The target is a lipocalin-like domain-containing protein from Hymenobacter, and the sequence shown may be a single domain of it. The site is made mostly of beta strands, with adjoining loops and a few helical residues, and it mixes aromatic and aliphatic side chains with polar and charged ones.

Target sequence: MKTLLNTPLLAALLLAGTFAGCEKAGPEVAPAPSRTDLLTEKDWKLAAETVSPAFPTEEGELITDVFAYMPECDRDDLMHFDRAKTCALREGASQCASGPQQFAGTWAFEADDTILRTNLQTLGASSFNVLRLSETTLQLKGIRTIDGVDYTYVYTYAKQ

The binder is an antibody Fv, which starts as: VH: EVKLVESGGGLVKPGGSLKLSCAASGFDFEDVWMSWVRQTPEKRLEWVVSISSTPTIDYLDSVKGRFTVSRDNARNILYLQMTSLRSEDTAMYFCARTDGGLFVIEPDDDVWGAGTSVTVSS VL: DVLMTQTPLSLPVSLGDQASISCRSSQTLLYRIGITFLDWFLQKPGQSPKLLIYKASNRASGVPDRFSGSGSGTDFTLKISRVEAEDLGVYYCFQSLYNPNTFGGGTKLEIK

A model of the two together, with the target as the first chain:
């Protein structure tokens, strides 16, 4: 162990017995966080959004990188989830147009925590496949049908 | 069968009070947003108030402080307590559930009740 | 408040005609990419309003394919390809993106 190799404490042959006792008295290890713990700990900031197949914009451009296309004021959205099963989507400091600055709602995990369901004011009920949920990243996949075409959206959020 | 049935309407003088009820059946009432919508005698439609399950409540500005929405999720009843009623509150009051989720395969149909009539007149 | 302007106020038709109803909003109803918070309702005589079209172009369950919605941003159209007697009544557009949510003034579809 590097700590033992760094031994200004080895003035202590008397510490050999206490050395064994000190190694027993390590701090209590906290349990690994649950998926609910990970989801509800901090805010989540949108970092990426993609669509497949390529989506035709109103201008006729075919895009797959929705995040790069959207105005800067849409790029700073924050999601927050509470243990009480409430959630909110908040627009950040930059706000694109007049309208609600926050959409409040509810959430639930389903299907052994592989599905995240939300029901947000105005935006309505949505179901997402949870592709990734870690200490740093929340990645969600949703499907939306527009003009008879199924578009897959993938949202990537960074924990704040 | 999904159903919404309003009751509690009537004739009332200005400054009076009424409490409307909406009995819901055939769906998971506690998981949805519920609303009151009114139709004036001129056939204009106005969204009056929405309430979530938690609740989050959004009122039309002209009714704030006079109307109070509440819900009883155990009994599947939506309420609208109206006070300080004015002649412009005269309308047919509808209870409604609307749900057009963004990331679902098929949205649920809207459900509206048949309405209950409120007349505010001297 | 977002103003929703419908034209015409009254639309007399013969059965079998095509009908077209306009709705214009004072603010864009487009949320992000591809989501337009514009709905159409039909109120038949003596009935409550019923959803016809949601999110500008999607038919509600059980709505015949002779109904179609189109438009984006601020300009929207409801079309009926062949008017039937059951289609008569008052049509309302509705926006749900901004508080307060607001309806158009209505368009009465009636027989000539």
């Amino acid at each position: 162990m590097k700590t033992l190799l760094n031994t200004p404490l080895l003035a202590a042959l008397l510490l050999a017995g206490t050395f064994a006792g000190c190694e027993k008295a390590g701090p209590e290890v906290a349990p690994a966080p649950s998926r609910t713990d990970l989801l509800t700990e901090k805010d989540w900031k949108l970092a990426a959004e993609t669509v497949s197949p390529a989506f035709p914009t109103e201008e006729g451009e075919l895009i797959t990188d929705v995040f790069a296309y959207m105005p800067e004021c849409d790029r700073d959205d924050l999601m927050h989830f509470d243990r009480a099963k409430t959630c909110a989507l908040r627009e950040g400091a930059s706000q694109c147009a007049s309208g609600p600055q926050q959409f409040a709602g509810t959430w639930a995990f389903e299907a052994d925590d592989t599905i995240l369901r939300t029901n947000l004011q105005t935006l309505g009920a949505s179901s997402f496949n949870v592709l990734r949920l870690s200490e740093t990243t929340l990645q969600l996949k949703g499907i939306r049908t527009i003009d008879g075409v199924d578009y897959t959206y993938v949202y990537t959020y960074a924990k704040q | 069968e999904v159903k919404l049935v309003e009751s509690g309407g009537g004739l009332v003088k200005p400054g009076g009070s009424l409490k409307l009820s909406c009995a819901a059946s055939g769906f998971d009432f506690e998981d949805v947003w519920m609303s009151w919508v009114r139709q004036t005698p001129e056939k204009r439609l106005e969204w009056v108030v929405s309430i979530s399950s938690t609740p989050t409540i959004d009122y039309l500005d002209s009714v704030k402080g006079r109307f109070t929405v509440s819900r009883d999720n155990a009994r599947n009843i939506l309420y609208l307590q109206m006070t300080s009623l004015r002649s412009e509150d005269t309308a047919m009051y509808f209870c409604a559930r609307t749900d057009g989720g963004l990331f679902v395969i098929e949205p649920d149909d809207d459900v509206w009740g048949a309405g209950t009539s409120v007349t505010v007149s001297s | 408040d977002v103003l929703m302007t419908q034209t015409p106020l009254s639309l007399p038709v013969s059965l079998g005609d095509q009908a077209s109803i306009s709705c214009r909003s004072s603010q864009t109803l487009l949320y992000r990419i591809g989501i337009t918070f514009l709905d159409w309702f039909l109120q038949k005589p003596g009935q409550s309003p019923k959803l016809l079209i949601y999110k500008a172009s999607n038919r509600a369950s059980g709505v015949p394919d002779r109904f179609s919605g189109s438009g984006s941003g601020t300009d929207f159209t409801l079309k009926i390809s062949r008017v039937e007697a059951e289609d008569l009544g008052v049509y309302y557009c509705f926006q749900s993106l901004y508080n307060p949510n607001t309806f158009g003034g209505g368009t009465k579809l009636e027989i000539k």

Numbering is sequential along each chain and follows no antibody scheme. Binder residues are marked heavy or light. Every structure and effect on binding here comes from computation, not experiment. Each mutant is made from, and compared with, the best design so far, called the reference.

What does heavy Ser52Leu do to affinity for the target? It raises predicted affinity. This CDR-H2 serine has no stable partner, whereas leucine rests against target Gly105 and Asn119, probably because its longer side chain reaches the surface left open by the glycine. Heavy Asp31 also gains a hydrogen bond to target Thr106, while heavy Thr54 and light Tyr98 lose some packing. The mutant becomes the reference.

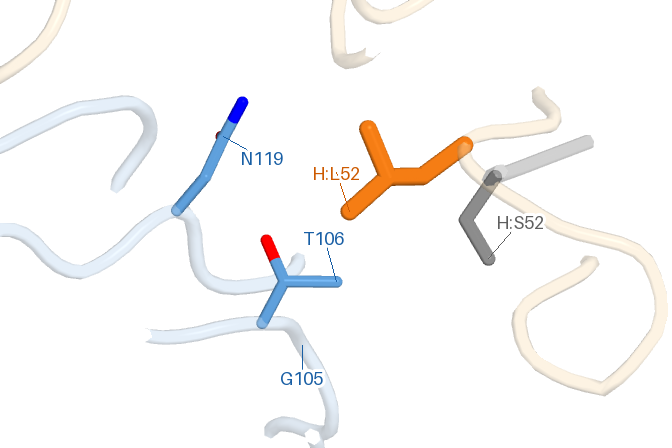
Heavy Ser52Leu is shown with the old side chain in gray, the new one in orange, and target Gly105, Thr106 and Asn119 in blue. These views use one predicted model apiece and draw its polar contacts as dashes; the text goes by what most predictions agree on, which may be fewer bonds.

How is binding expected to change with heavy Val104Ile and light Tyr31His together? It is likely to be severely impaired. In the reference, light Tyr31 in CDR-L1 hydrogen-bonds to target Glu91 and lies against target Phe103 and Leu123, while heavy Val104 in CDR-H3 only grazes target Ala125. The mutant cannot be placed reliably on the target, so its contacts are unknown. The tyrosine has more to lose, but this pair cannot separate the two effects. Neither mutation is kept.

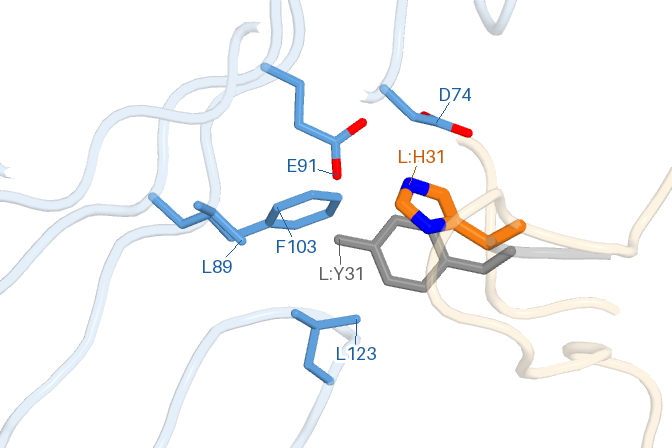
Light Tyr31His is laid onto the earlier design's pose, beside target Asp74, Leu89, Glu91, Phe103 and Leu123.

Do heavy Trp33Met and heavy Phe103Leu sacrifice binding strength? Yes, predicted strength falls. In CDR-H1, methionine keeps the tryptophan's contact with target Gln121 but loses target Leu120 and the hydrogen bond to target Asn119. In CDR-H3, heavy Phe103 nestles among target Ser126, Phe128, Gly142, Ile143, Arg144, Tyr153 and Tyr155, and its backbone bonds to that of target Ser127. Leucine retains only target Ser126 and Arg144, suggesting that it fills this pocket poorly, although either mutation could contribute to the loss. Both are dropped.

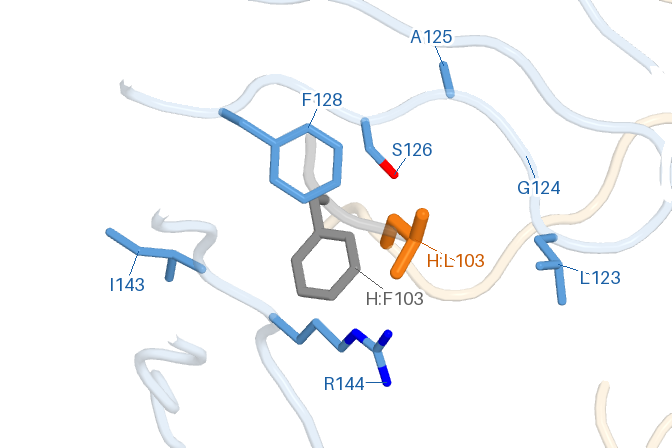
Heavy Phe103Leu is shown with target residues including Ser126, Phe128, Ile143 and Arg144.

Could heavy Thr56Asn with heavy Val104Asn strengthen the hold on the target? Yes, the pair is predicted to boost binding. In CDR-H2, heavy Asn56 trades a glancing contact with target Ala104 for packing against target Gly105. Heavy Asn104, where valine hardly engaged, hydrogen-bonds to the backbone of target Ser127 and Ile143, a role well suited to an amide. Nearby, heavy Gly100 and Ile105 gain contacts with target Ala125, and heavy Leu102 shifts from target Leu123 to Arg144. Neither mutation can be credited alone, and both enter the reference.

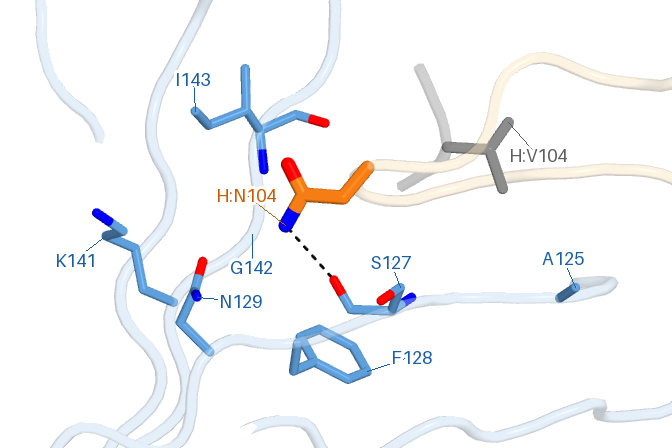
Heavy Val104Asn is shown with target residues including Ala125, Ser127 and Ile143.

Would heavy Ser53Glu with light Ser57Met bind any differently from the reference? No, modelled binding is essentially the same. The CDR-H2 glutamate leans on target Thr106, which serine only brushed, while the CDR-L2 methionine gives up a hydrogen bond to target Asp147. A gain and a loss may cancel, or both may be unimportant. The reference stands.

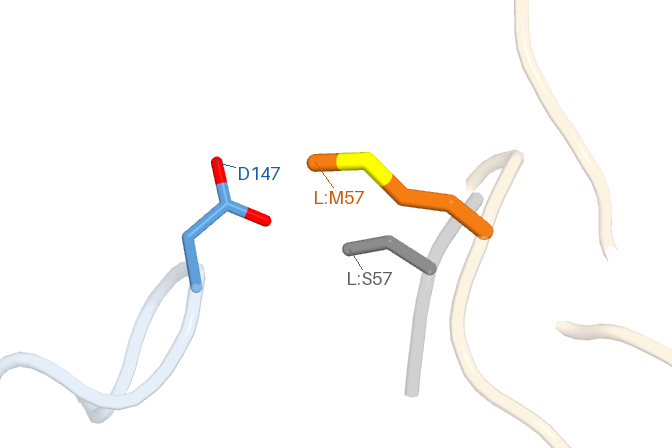
Light Ser57Met is shown beside target Asp147.

What effect does light Ile35Leu have on affinity? Computed affinity goes up. Both side chains at this CDR-L1 position lie against target Arg144, so the direct contact does not explain the gain. The different branching may let the neighbours settle differently: heavy Leu102 regains target Leu123, and light Arg32 exchanges a salt bridge with target Glu49 for one with target Asp74, though light Ile33 loses target Val66. The mutation is carried forward.

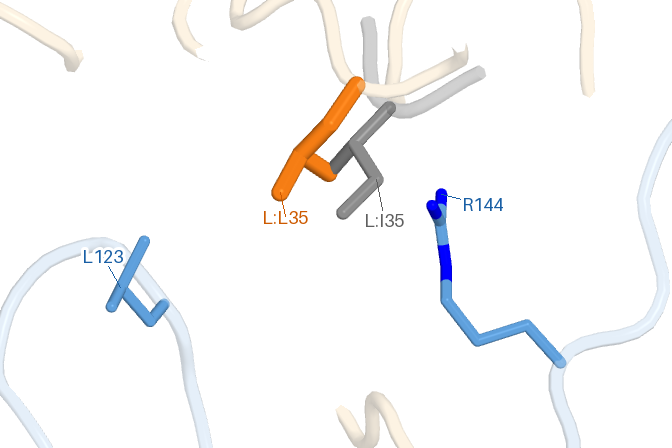
Light Ile35Leu is shown with target Leu123 and Arg144.

What is the expected outcome of heavy Phe103Tyr? Binding is likely comparable to the reference. Tyrosine keeps nearly all the phenylalanine's contacts, losing target Ile143 while adding a hydrogen bond to target Tyr155. The pocket appears to accept either aromatic ring, and the new bond may only repay the cost of taking a hydroxyl out of water. Phenylalanine stays.

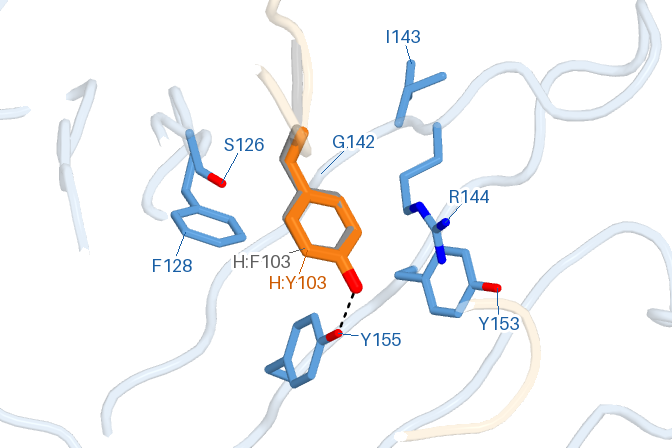
Heavy Phe103Tyr is shown among target Ser126, Phe128, Gly142, Ile143, Arg144, Tyr153 and Tyr155.

Is binding strength lost with light Leu35Ser and light Leu97Arg? No, it is predicted to be preserved. Serine hydrogen-bonds to target Arg144 instead of packing against it. In CDR-L3, arginine forms a salt bridge with target Glu91 in place of the leucine's backbone hydrogen bond to target Gln101. Meanwhile, light Arg32 loses its salt bridge with target Asp74. The new polar contacts may offset the losses, and neither mutation is adopted.

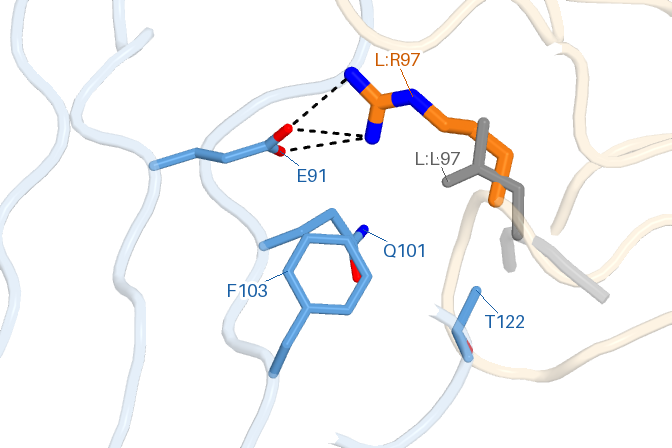
Light Leu97Arg is shown with target Glu91, Gln101, Phe103 and Thr122.

Could light Tyr31Val with light Leu97Glu boost binding? No, the pair is predicted to reduce it sharply. Valine loses the tyrosine's packing against target Phe103 and Leu123. Glutamate loses the backbone bond to target Gln101 and makes only faint contact, and light Arg32 parts from target Asp74. Removing the ring probably hurts, and a negative charge near target Glu91 may add repulsion, but their shares are unresolved. The reference is retained.

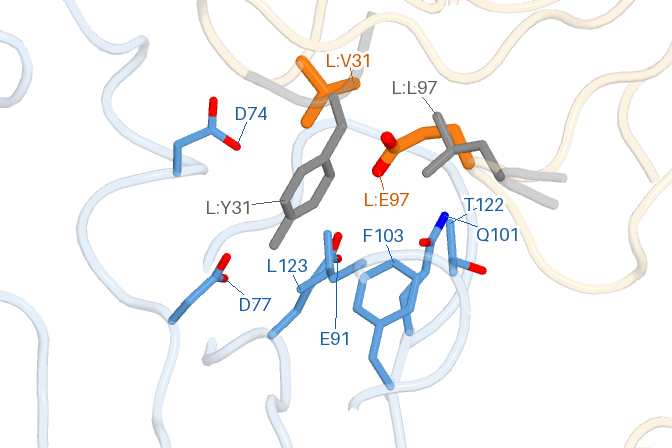
Light Tyr31Val and light Leu97Glu are shown with target residues including Asp74, Glu91, Gln101, Phe103 and Leu123.

Would light Ser96Thr change how tightly the antibody binds? No, essentially no difference is predicted. This CDR-L3 residue hydrogen-bonds to target Thr122 through its backbone in both designs, so the extra methyl group seems to matter little. Serine remains.

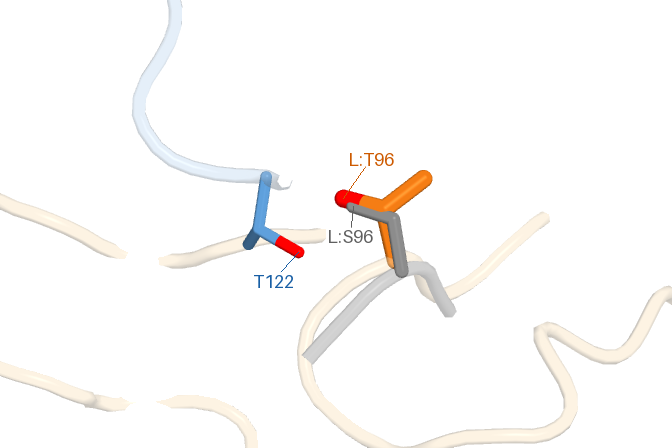
Light Ser96Thr is shown beside target Thr122.

What does heavy Asn104Val do to affinity? It leaves predicted affinity about level. Restoring the original valine removes the hydrogen bonds to target Ser127 and Ile143, along with some contacts of heavy Gly100 and Ile105. The contacts do not explain why this costs so little. The earlier gain may owe more to heavy Thr56Asn, or light Leu35 may have made these bonds dispensable, but neither idea is tested directly. Asparagine stays in the reference.

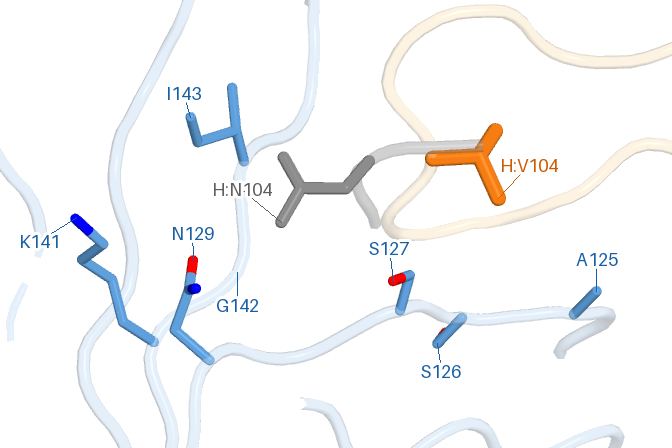
Heavy Asn104Val is shown with target residues including Ala125, Ser126, Ser127 and Ile143.

How should heavy Trp33Met alone compare with the reference? Binding is expected to be similar. Methionine again holds target Gln121 while losing target Asn119 and Leu120. New contacts from heavy Thr54 and Asn56 may compensate. This tolerance points to heavy Phe103Leu as the likelier cause of the loss when the two were combined, although the reference has since changed. Tryptophan is kept.

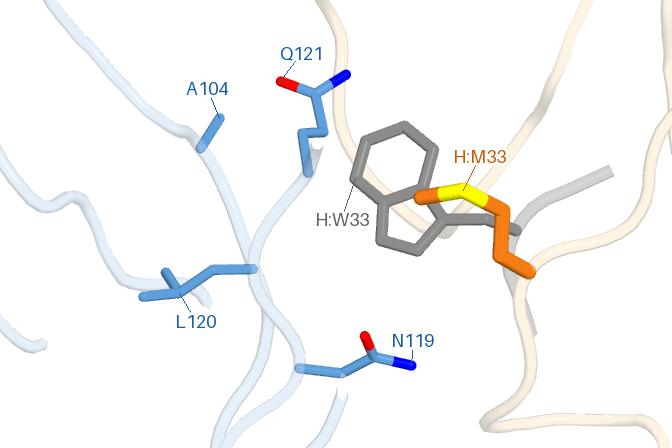
Heavy Trp33Met is shown with target Ala104, Asn119, Leu120 and Gln121.

Does light Tyr31His alone sacrifice binding strength? Yes, modelled binding weakens. Histidine only skims target Phe103 and Leu123, where tyrosine packed, and light Arg32, light Ile33 and heavy Leu102 also lose contacts. A smaller, more polar ring apparently covers this hydrophobic patch poorly, in line with both earlier mutants that replaced the tyrosine. The mutation is discarded.

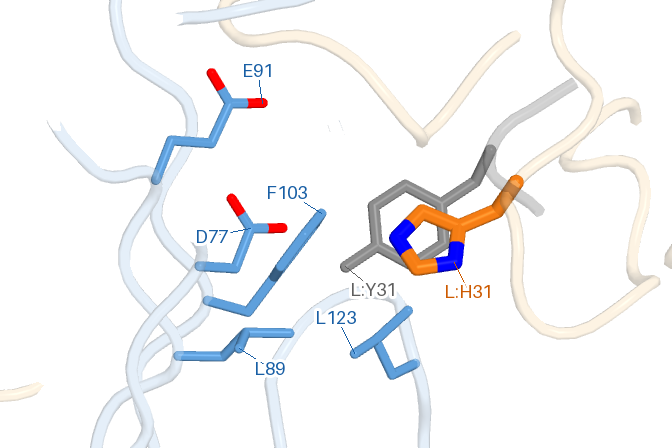
Light Tyr31His is shown with target Asp77, Leu89, Glu91, Phe103 and Leu123.

Could heavy Leu102Gly tighten binding? No, binding is predicted to stay level. Removing this CDR-H3 side chain ends its packing against target Leu123 and Arg144, but its backbone hydrogen bond with target Ala125 survives. The main chain may therefore matter more than the side chain here. The reference keeps leucine.

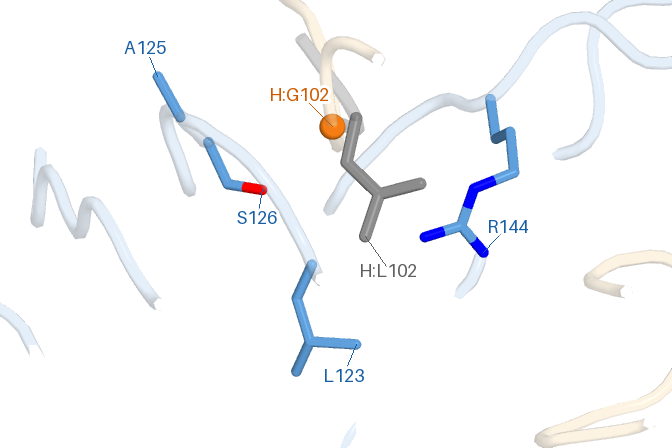
Heavy Leu102Gly is shown with target Leu123, Ala125, Ser126 and Arg144.

The best design overall carries heavy Ser52Leu, heavy Thr56Asn, heavy Val104Asn and light Ile35Leu. It is predicted to bind far better than the starting antibody, with moderate confidence in the modelled interface.

Its sequence is: VH: EVKLVESGGGLVKPGGSLKLSCAASGFDFEDVWMSWVRQTPEKRLEWVVSILSTPNIDYLDSVKGRFTVSRDNARNILYLQMTSLRSEDTAMYFCARTDGGLFNIEPDDDVWGAGTSVTVSS VL: DVLMTQTPLSLPVSLGDQASISCRSSQTLLYRIGLTFLDWFLQKPGQSPKLLIYKASNRASGVPDRFSGSGSGTDFTLKISRVEAEDLGVYYCFQSLYNPNTFGGGTKLEIK

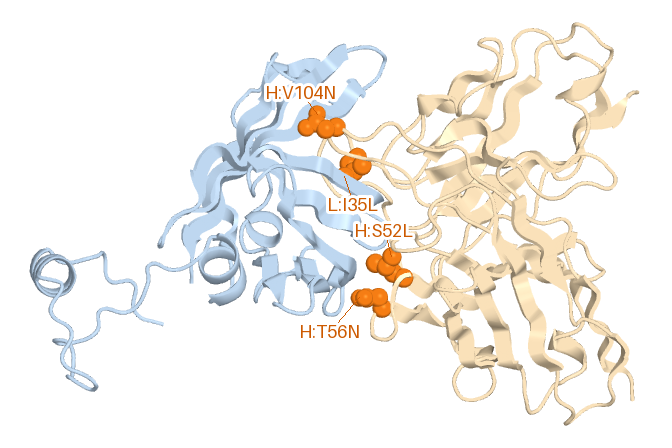
The final complex is shown with the target in pale blue, the binder in pale orange, and side chains that differ from the start as orange spheres.

Against this target, the predictions favor two aromatic anchors. One is tyrosine at light 31, covering target Phe103 and Leu123. The other is phenylalanine or tyrosine at heavy 103, in the pocket lined by target Phe128, Tyr153 and Tyr155. Around them, leucine is preferred to serine at heavy 52, over target Gly105, and to isoleucine at light 35, beside target Arg144. Asparagines at heavy 56 and 104 help when introduced together, although valine at heavy 104 later serves about as well. Light Arg32 pairs with target Asp74 and Asp77, and light Ile33 meets target Phe55 and Tyr69, but neither is tested by mutation.

The predictions argue against smaller side chains at light 31 and, less certainly because the evidence comes from paired mutations, against leucine at heavy 103 and glutamate at light 97. Heavy 33, heavy 102 and light 96 tolerate the single mutations tried. An added hydrogen bond or salt bridge does not reliably improve predicted binding, so keeping the aromatic packing comes first.